A lone tryptophan, accompanied by two adjacent leucines and several glutamines, marks a mostly helical site on this target, an HPt domain-containing protein from an unclassified Picosynechococcus. The binder is a nanobody. All structures and outcomes here are computed predictions, and none has been tested experimentally.

Target sequence: MFDDSRLAAEISLDDLMEIVSDDVEVLKDVLKSFLEDAPKLLQEMQNGLLSQDLETIERNAHTLKSNSRLFRAKIFAEQCQALEDNARQSNWSSVTVQVPKLCQNFQVIARVLTAKLEQL

Starting nanobody: EVQLAESGGGLVEPGGSLRLSCAASGRPISEMLLGWGRQAPGKQRELVATIGINGIINYVDSVKGRFTISRDNAKNTVYLQMNSLKPEDTAVYYCNAYFLNVLGILSTSWGQGTQVTVSS

Predicted structure:
Amino acid sequence: MFDDSRLAAEISLDDLMEIVSDDVEVLKDVLKSFLEDAPKLLQEMQNGLLSQDLETIERNAHTLKSNSRLFRAKIFAEQCQALEDNARQSNWSSVTVQVPKLCQNFQVIARVLTAKLEQL
Amino acid sequence: EVQLAESGGGLVEPGGSLRLSCAASGRPISEMLLGWGRQAPGKQRELVATIGINGIINYVDSVKGRFTISRDNAKNTVYLQMNSLKPEDTAVYYCNAYFLNVLGILSTSWGQGTQVTVSS
């Protein structure tokens, strides 16, 4: 059982800043793109859940997992990985529980990243 | 807001049959992912059957071939036909719905449950 504080506490921009060679404007652009794109991925997962479209869920979970690692959101990325794995294995019962939980947990991630973006 | 009311539970001998019904109100079931979950004593609730908005049906392995989920959109009702019942099917059975609320956010509702007891 993870709570909001554990999800938030690991988030760091240090790795991304190193990747972009300390270019703050590039860092801001990456953060803005993630905050714009991740909600679209999650909406596609919700629509896929209602339609029982496991392929759509798998694909979007994979992308969200990869993007979350840029911000050291390891717990969230592990949740995306578990969802991707269950969707690939046609474990629809686990997927049905995991999608709403992932959407809820993303709200914590988005709040933290938005606050960090505003401080740059 | 979606309200769910289950009926049809009872005491049955092994090998027997029961039909569960769940009347939904507040929204058309054609807009929902519908399911049946069950919770045995001392265990976590598990989804056992779902029917998606496009009619795609899923079952967990332990009930495949014995349980049939169906729906009647005109009556706003979902059913679970349970055949060849076994003592391990003993549980409280809950009707479940996932739907997008007016804000486009995935929401869930559970009914109050109906007891199914399979005893020799």

Residues are numbered sequentially along each chain, not by an antibody scheme. In the starting design, which is the first baseline, binder Leu47, Thr50, Asn58 and Val60 gather around target Trp92. Binder Leu33, Ile53 and Leu100 cover target Leu50, while Tyr98 and Leu106 in CDR3 reach target Pro100.

The first step is L33I/Y98W/F99W. In CDR1, Leu33 rests against target Leu49, Leu50 and Gln52. In CDR3, Tyr98 meets target Thr96 and Pro100, and Phe99 grazes target Leu50. The variant scores far below the baseline and cannot be placed reliably on the target. Altered branching at 33 or a larger ring at 98 may spoil the fit, but the edits cannot be separated.

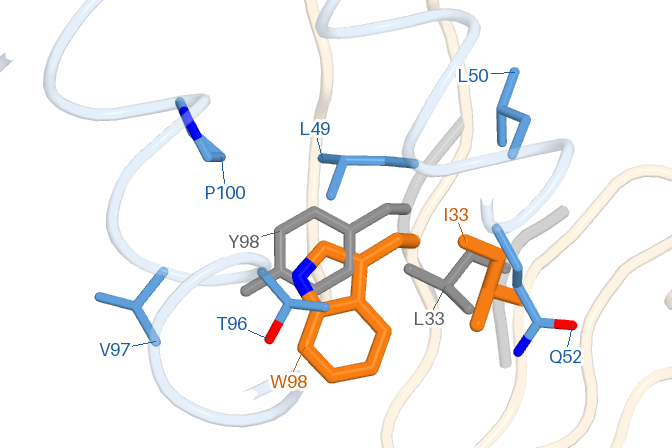
L33I and Y98W, with old side chains in gray, new ones in orange, and target residues including Leu49, Leu50, Thr96 and Pro100 in blue. Each close-up shows one of several predicted models, with close polar atoms joined by dashes; the text follows the consensus of the predictions, so the two can differ.

Next comes G52A/F99W. Gly52 in CDR2 only brushes target Leu50 and Gln52, and binder Phe99 is similarly peripheral. The pair is predicted to be advantageous and enters the baseline. Ala52 now sits against target Ser51 and Gln52, while Trp99 still hardly reaches the target. Binder Asn54 gains contact with target Ser51 and binder Leu106 with target Leu49, although two other contacts with target Gln52 lapse. The added methyl plausibly fills a small gap, and F99W now seems an unlikely sole cause of the previous loss.

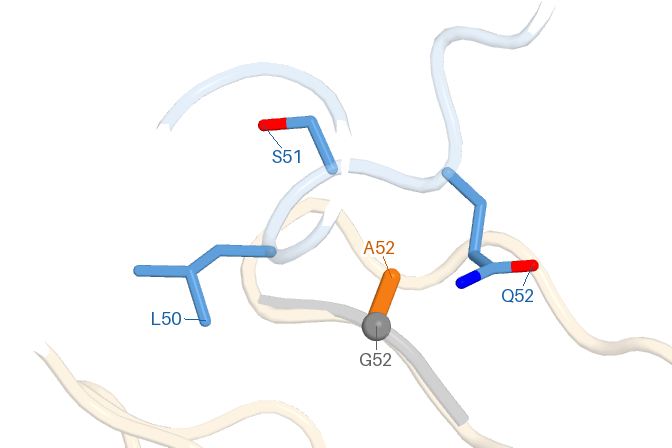
G52A beside target Leu50, Ser51 and Gln52.

L33I/I53E/Y59F/L100I changes three binder residues that touch target Leu50: Leu33, Leu100 and Ile53, which also shares a backbone hydrogen bond with it. Binder Tyr59 bonds to target Trp92 through its own backbone. This set is expected to hurt badly, and no dependable complex emerges. Reshaping the cover over a hydrophobic leucine while bringing a charge beside it is a possible cause.

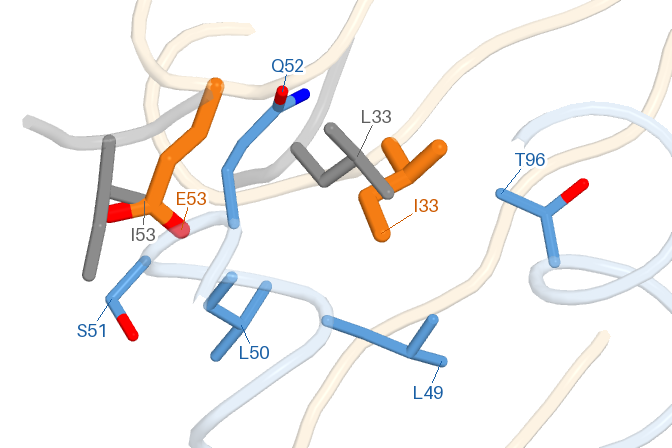
L33I and I53E near target Leu49, Leu50, Ser51 and Gln52.

I53T/Y98F alters the CDR2 isoleucine on target Leu50 and the CDR3 tyrosine on target Thr96 and Pro100. It scores about level with the baseline and is not kept. Thr53 preserves the existing contacts and adds a hydrogen bond to the backbone of target Leu50, while Phe98 lies against target Leu49 and Thr96. Nearby contacts with target Trp92 and Gln52 are both gained and lost, so the changes may cancel.

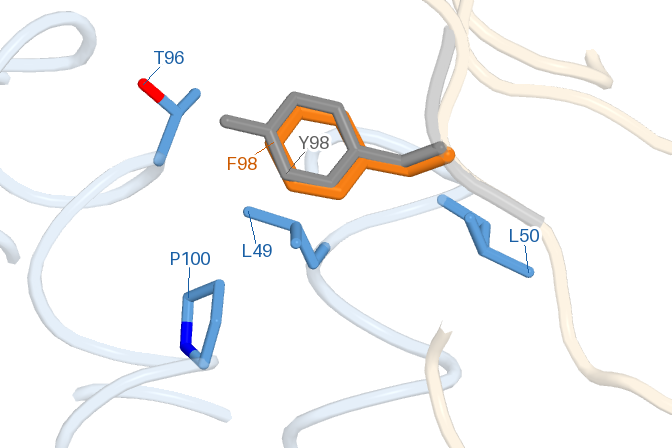
Y98F with target Leu49, Leu50, Thr96 and Pro100.

In T50V/N54H/L100H, the outgoing Thr50 touches target Trp92, Asn54 bonds to the backbone of target Ser51, and Leu100 lies on target Gln46 and Leu50. The combination is predicted to be tolerated, with no real gain, so the baseline stays. Val50 meets target Gln52 and Trp92, and His100 bonds to target Gln46 while still covering Leu50. These gains may be offset because His54 nearly leaves target Ser51 and binder Leu106 loses its backbone bond to target Gln46.

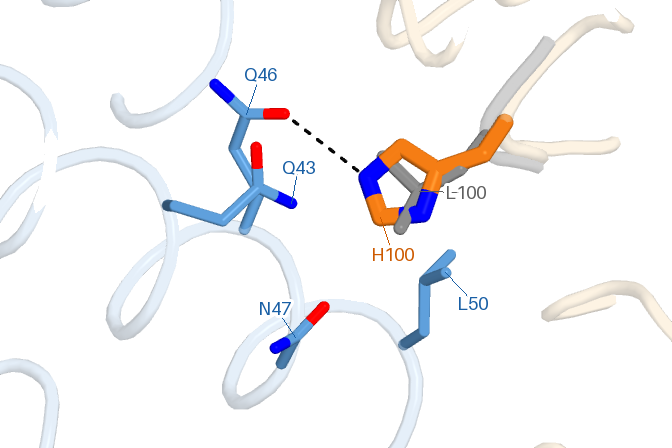
L100H among target Gln43, Gln46, Asn47 and Leu50.

The following step is I53T/I56K/I57L/L106I. In CDR2, Ile53 holds target Leu50, Ile56 skims target Ser51 and Gln52, and Ile57 has no steady partner. In CDR3, Leu106 spans target Gln46, Leu49 and Pro100. The result is a better predicted binder, and all four edits carry forward. Thr53 again makes its extra bond, Lys56 bonds to the backbone of target Gln52, Leu57 grazes that glutamine, and Ile106 adds target Leu50 to its contacts. New hydrogen bonds also link binder Thr50 to target Trp92 and the binder Gly104 backbone to target Gln46. Since I53T gave no net gain alongside Y98F, the other edits probably contribute, though none is isolated.

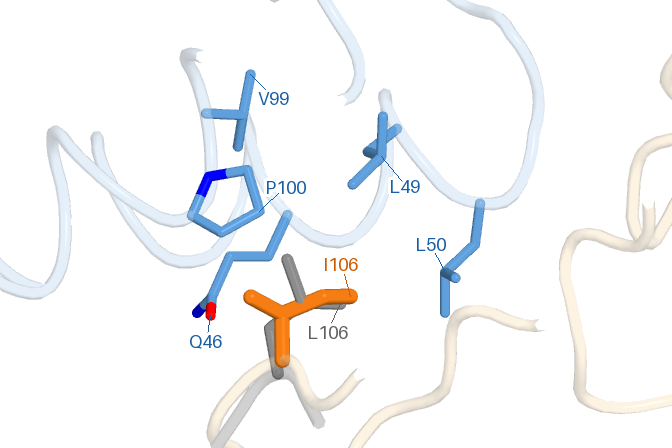
L106I against target Gln46, Leu49, Leu50 and Pro100.

L33R/N58K/Y98I replaces Leu33, now on target Leu49, Leu50 and Trp92; Asn58, also on that tryptophan; and Tyr98, which touches target Leu49 and bonds to the backbone of target Thr96. These edits are predicted to be severely damaging, and the nanobody's placement becomes uncertain. Arginine would put a charge in a hydrophobic patch and isoleucine removes a broad ring, either of which could be costly.

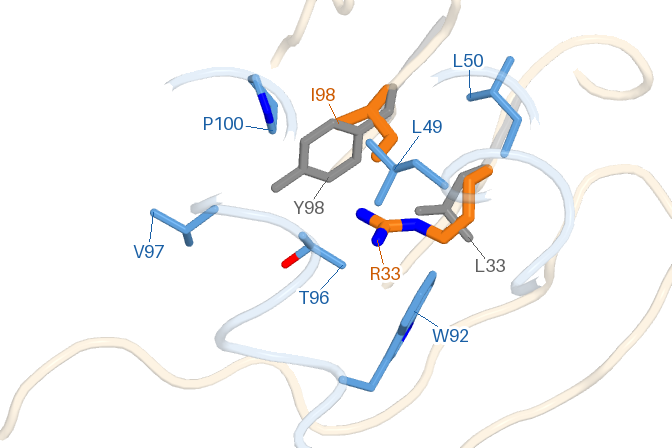
L33R and Y98I laid onto the earlier design's pose, near target Leu49, Leu50, Trp92 and Thr96.

N58D/Y98F/V102S returns to Asn58 on target Trp92 and Tyr98 on target Leu49 and Thr96, and also changes Val102, a CDR3 residue without steady target contact. It scores above the baseline and replaces it. Asp58 stays on the tryptophan, Phe98 retains only the packing against target Thr96, and Ser102 has no steady partner either. The contacts do not explain the gain.

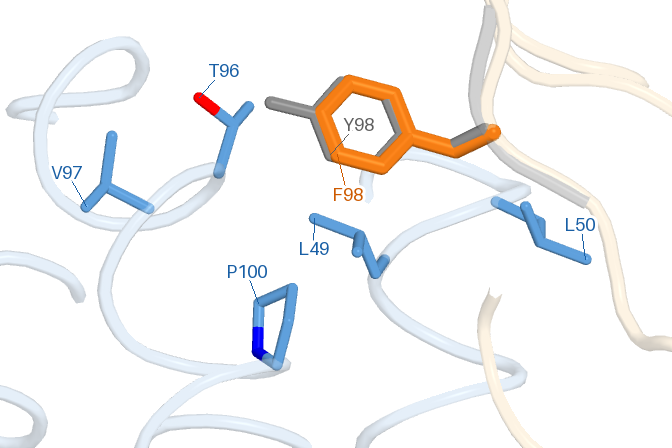
Y98F near target Leu49, Thr96, Val97 and Pro100.

T50N/G104S/I105P/I106L combines an edit at Thr50, which bonds to target Trp92, with three in CDR3. There the Gly104 backbone bonds to target Gln43 and Gln46, Ile105 brushes target Gln46, and Ile106 bonds to it while covering both target leucines and Pro100. The variant is a much poorer predicted binder, with no trustworthy docked arrangement. Losing glycine and adding proline both restrict the backbone, which may keep this loop from presenting its hydrogen bonds.

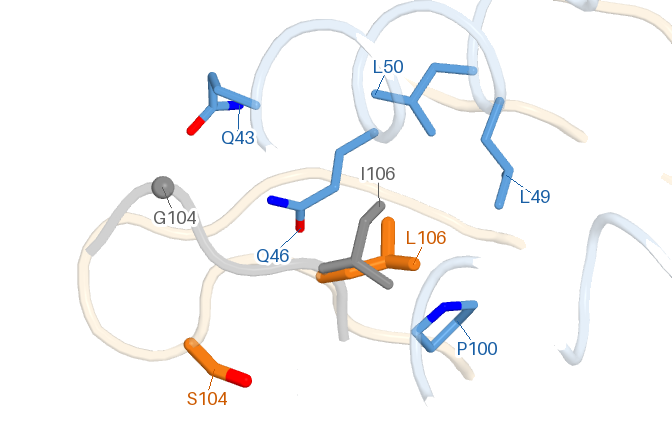
I106L and G104S with target Gln43, Gln46, Leu49, Leu50 and Pro100.

With T50V/K56N/G104Q, the affected contacts are those of Thr50 with target Trp92, Lys56 with target Gln52, and Gly104 with target Gln43 and Gln46. This step scores far below the baseline and yields no clear binding geometry. Valine at 50 was tolerated earlier, which casts suspicion on G104Q. However, Thr50 has since gained a hydrogen bond that a valine side chain could not make.

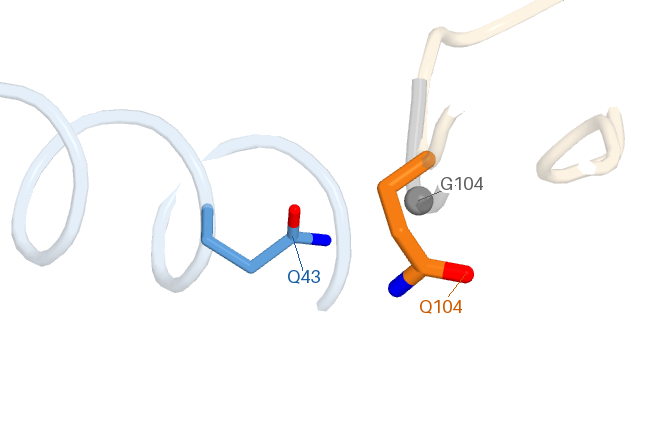
G104Q beside target Gln43.

K56T/D58Y/I105Y exchanges Lys56 on target Gln52, Asp58 on target Trp92, and Ile105 at the fringe of target Gln46. It is expected neither to help nor to hurt appreciably, and the baseline is unchanged. Thr56 and Tyr58 keep the same partners, and Tyr105 finds a hydrogen bond to target Gln107. Binder Gly104 loses its bond to target Gln43, and framework Leu47 moves from target Thr96 to Ser93. The three edited positions appear to allow some variety.

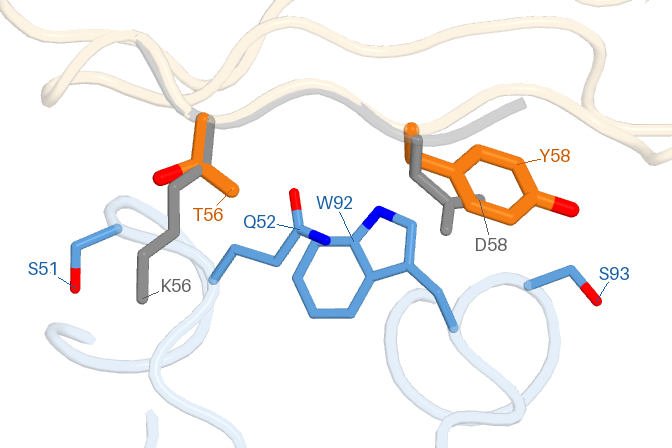
D58Y and K56T by target Ser51, Gln52, Trp92 and Ser93.

In L57T/D58N/F98Q/I106L, the old Leu57 grazes target Gln52, Asp58 meets target Trp92, Phe98 rests on target Thr96, and Ile106 covers the target's leucine pair. The predicted damage is large. Thr57 has no steady contact, Asn58 bonds to target Gln52, Gln98 bonds to the backbone of target Thr96, and Leu106 keeps its predecessor's partners. Target Trp92, though, loses its contact with binder Leu33 and its bond to binder Thr50. Because the edits at 58 and 106 restore residues from earlier baselines, the missing ring at 98 is a reasonable suspect.

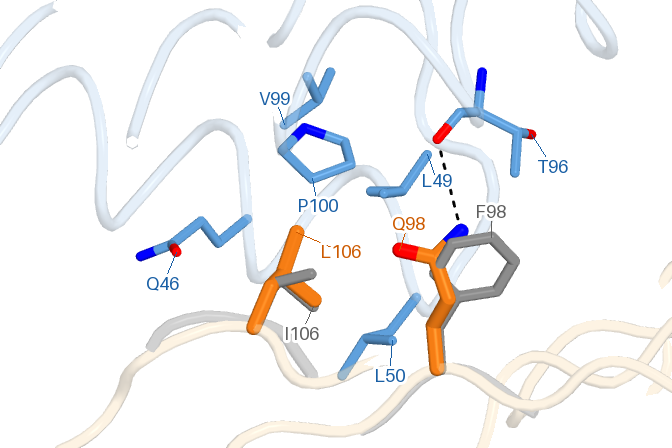
I106L and F98Q with target Gln46, Leu49, Leu50, Thr96 and Pro100.

L57V/F98L makes hydrophobic swaps at Leu57, at the edge of target Gln52, and Phe98, on target Thr96. A far poorer predicted binder results. Leu98 only skims the target, binder Leu33 and Ile106 both lose target Leu49, and binder Leu100 loses target Gln46. This suggests that the ring at 98 supports its neighbours' packing, although L57V may share the blame.

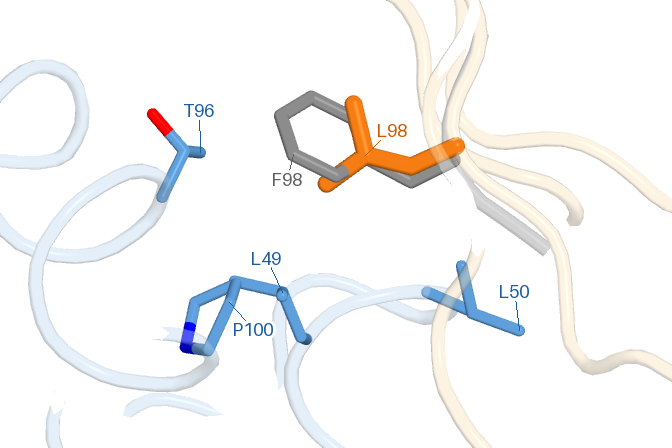
F98L facing target Leu49, Leu50, Thr96 and Pro100.

N54A/D58M/G104D/I106L involves Asn54, bonded to target Ser51; Asp58, on target Trp92; Gly104, bonded to target Gln43 and Gln46; and Ile106, over the target leucines. Together the edits are expected to hurt substantially. Met58 and Leu106 retain their partners, but Ala54 loses steady contact and Asp104 hardly reaches the two glutamines. Lost hydrogen bonds in both CDR2 and CDR3 probably outweigh the contacts gained at target Gln52.

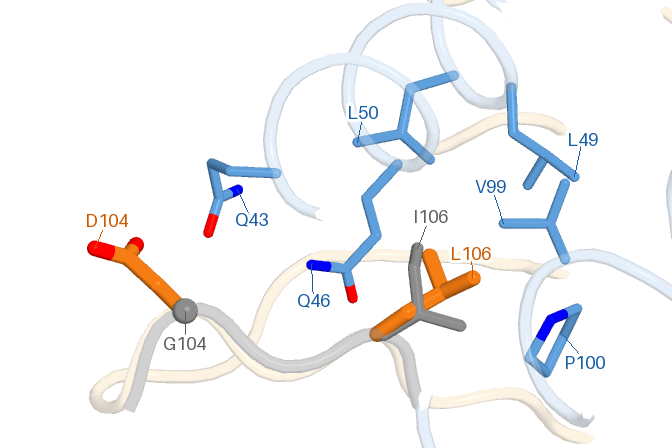
I106L and G104D near target Gln43, Gln46, Leu49 and Leu50.

L33F/L57S/D58L changes Leu33, lodged among target Leu49, Leu50 and Trp92, along with Leu57 near target Gln52 and Asp58 on the tryptophan. It scores far below the baseline, and the modelled complex is too uncertain to read. Phenylalanine is hydrophobic but may be the wrong shape for position 33, though the other edits could also matter.

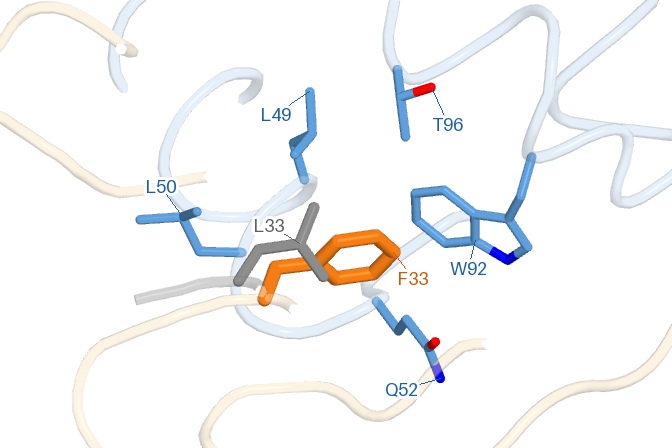
L33F among target Leu49, Leu50, Gln52 and Trp92.

A52Y/T53I/G104H replaces Ala52 on target Ser51, Thr53 bonded to target Leu50, and Gly104 bonded to target Gln43 and Gln46. The step is predicted to be highly damaging and leaves no reliable interface. Large rings at two small positions may crowd the loops, and isoleucine gives up the threonine hydroxyl.

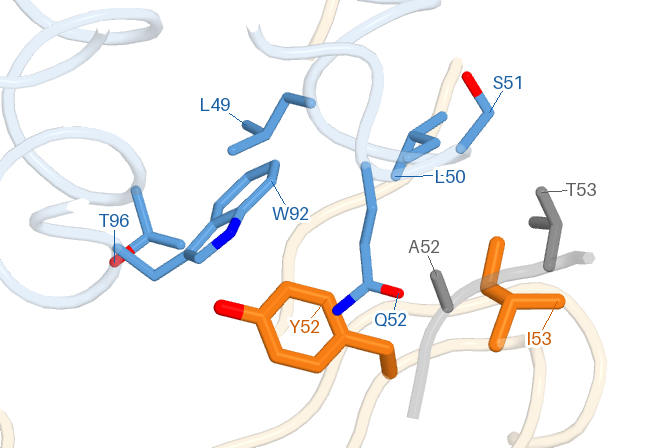
A52Y and T53I with target Leu49, Leu50, Ser51 and Gln52.

The best design overall is the baseline set at the eighth step, G52A/I53T/I56K/I57L/N58D/Y98F/F99W/V102S/L106I. It scores far above the start, and its interface is predicted with confidence.

Final nanobody: EVQLAESGGGLVEPGGSLRLSCAASGRPISEMLLGWGRQAPGKQRELVATIATNGKLDYVDSVKGRFTISRDNAKNTVYLQMNSLKPEDTAVYYCNAFWLNSLGIISTSWGQGTQVTVSS

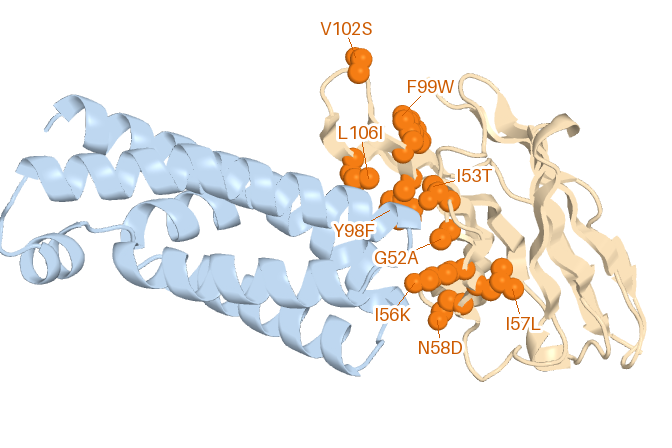
The whole final complex, with the target pale blue, the binder pale orange, and side chains that differ from the start as orange spheres.

The predictions favor a closely fitted hydrophobic cover over target Leu49 and Leu50, supplied by binder Leu33, Ile106 and Leu100, with histidine also tolerated at 100. Beside it, binder position 98 does best with phenylalanine or tyrosine against target Thr96. Compact binder residues complete the rim: Thr50 bonding to target Trp92, Ala52 against target Ser51, Thr53 and Asn54 bonding to the target backbone at Leu50 and Ser51, and Gly104 offering its backbone to target Gln43 and Gln46. Binder positions 56, 58 and 105 leave some room for variation.

The predictions argue against replacing binder Leu33, giving position 104 a side chain, or putting tryptophan or a non-aromatic residue at 98. Every variant with such an edit scores far below its baseline, although each also carries other edits, so these cautions rest on recurring patterns and not on isolated tests.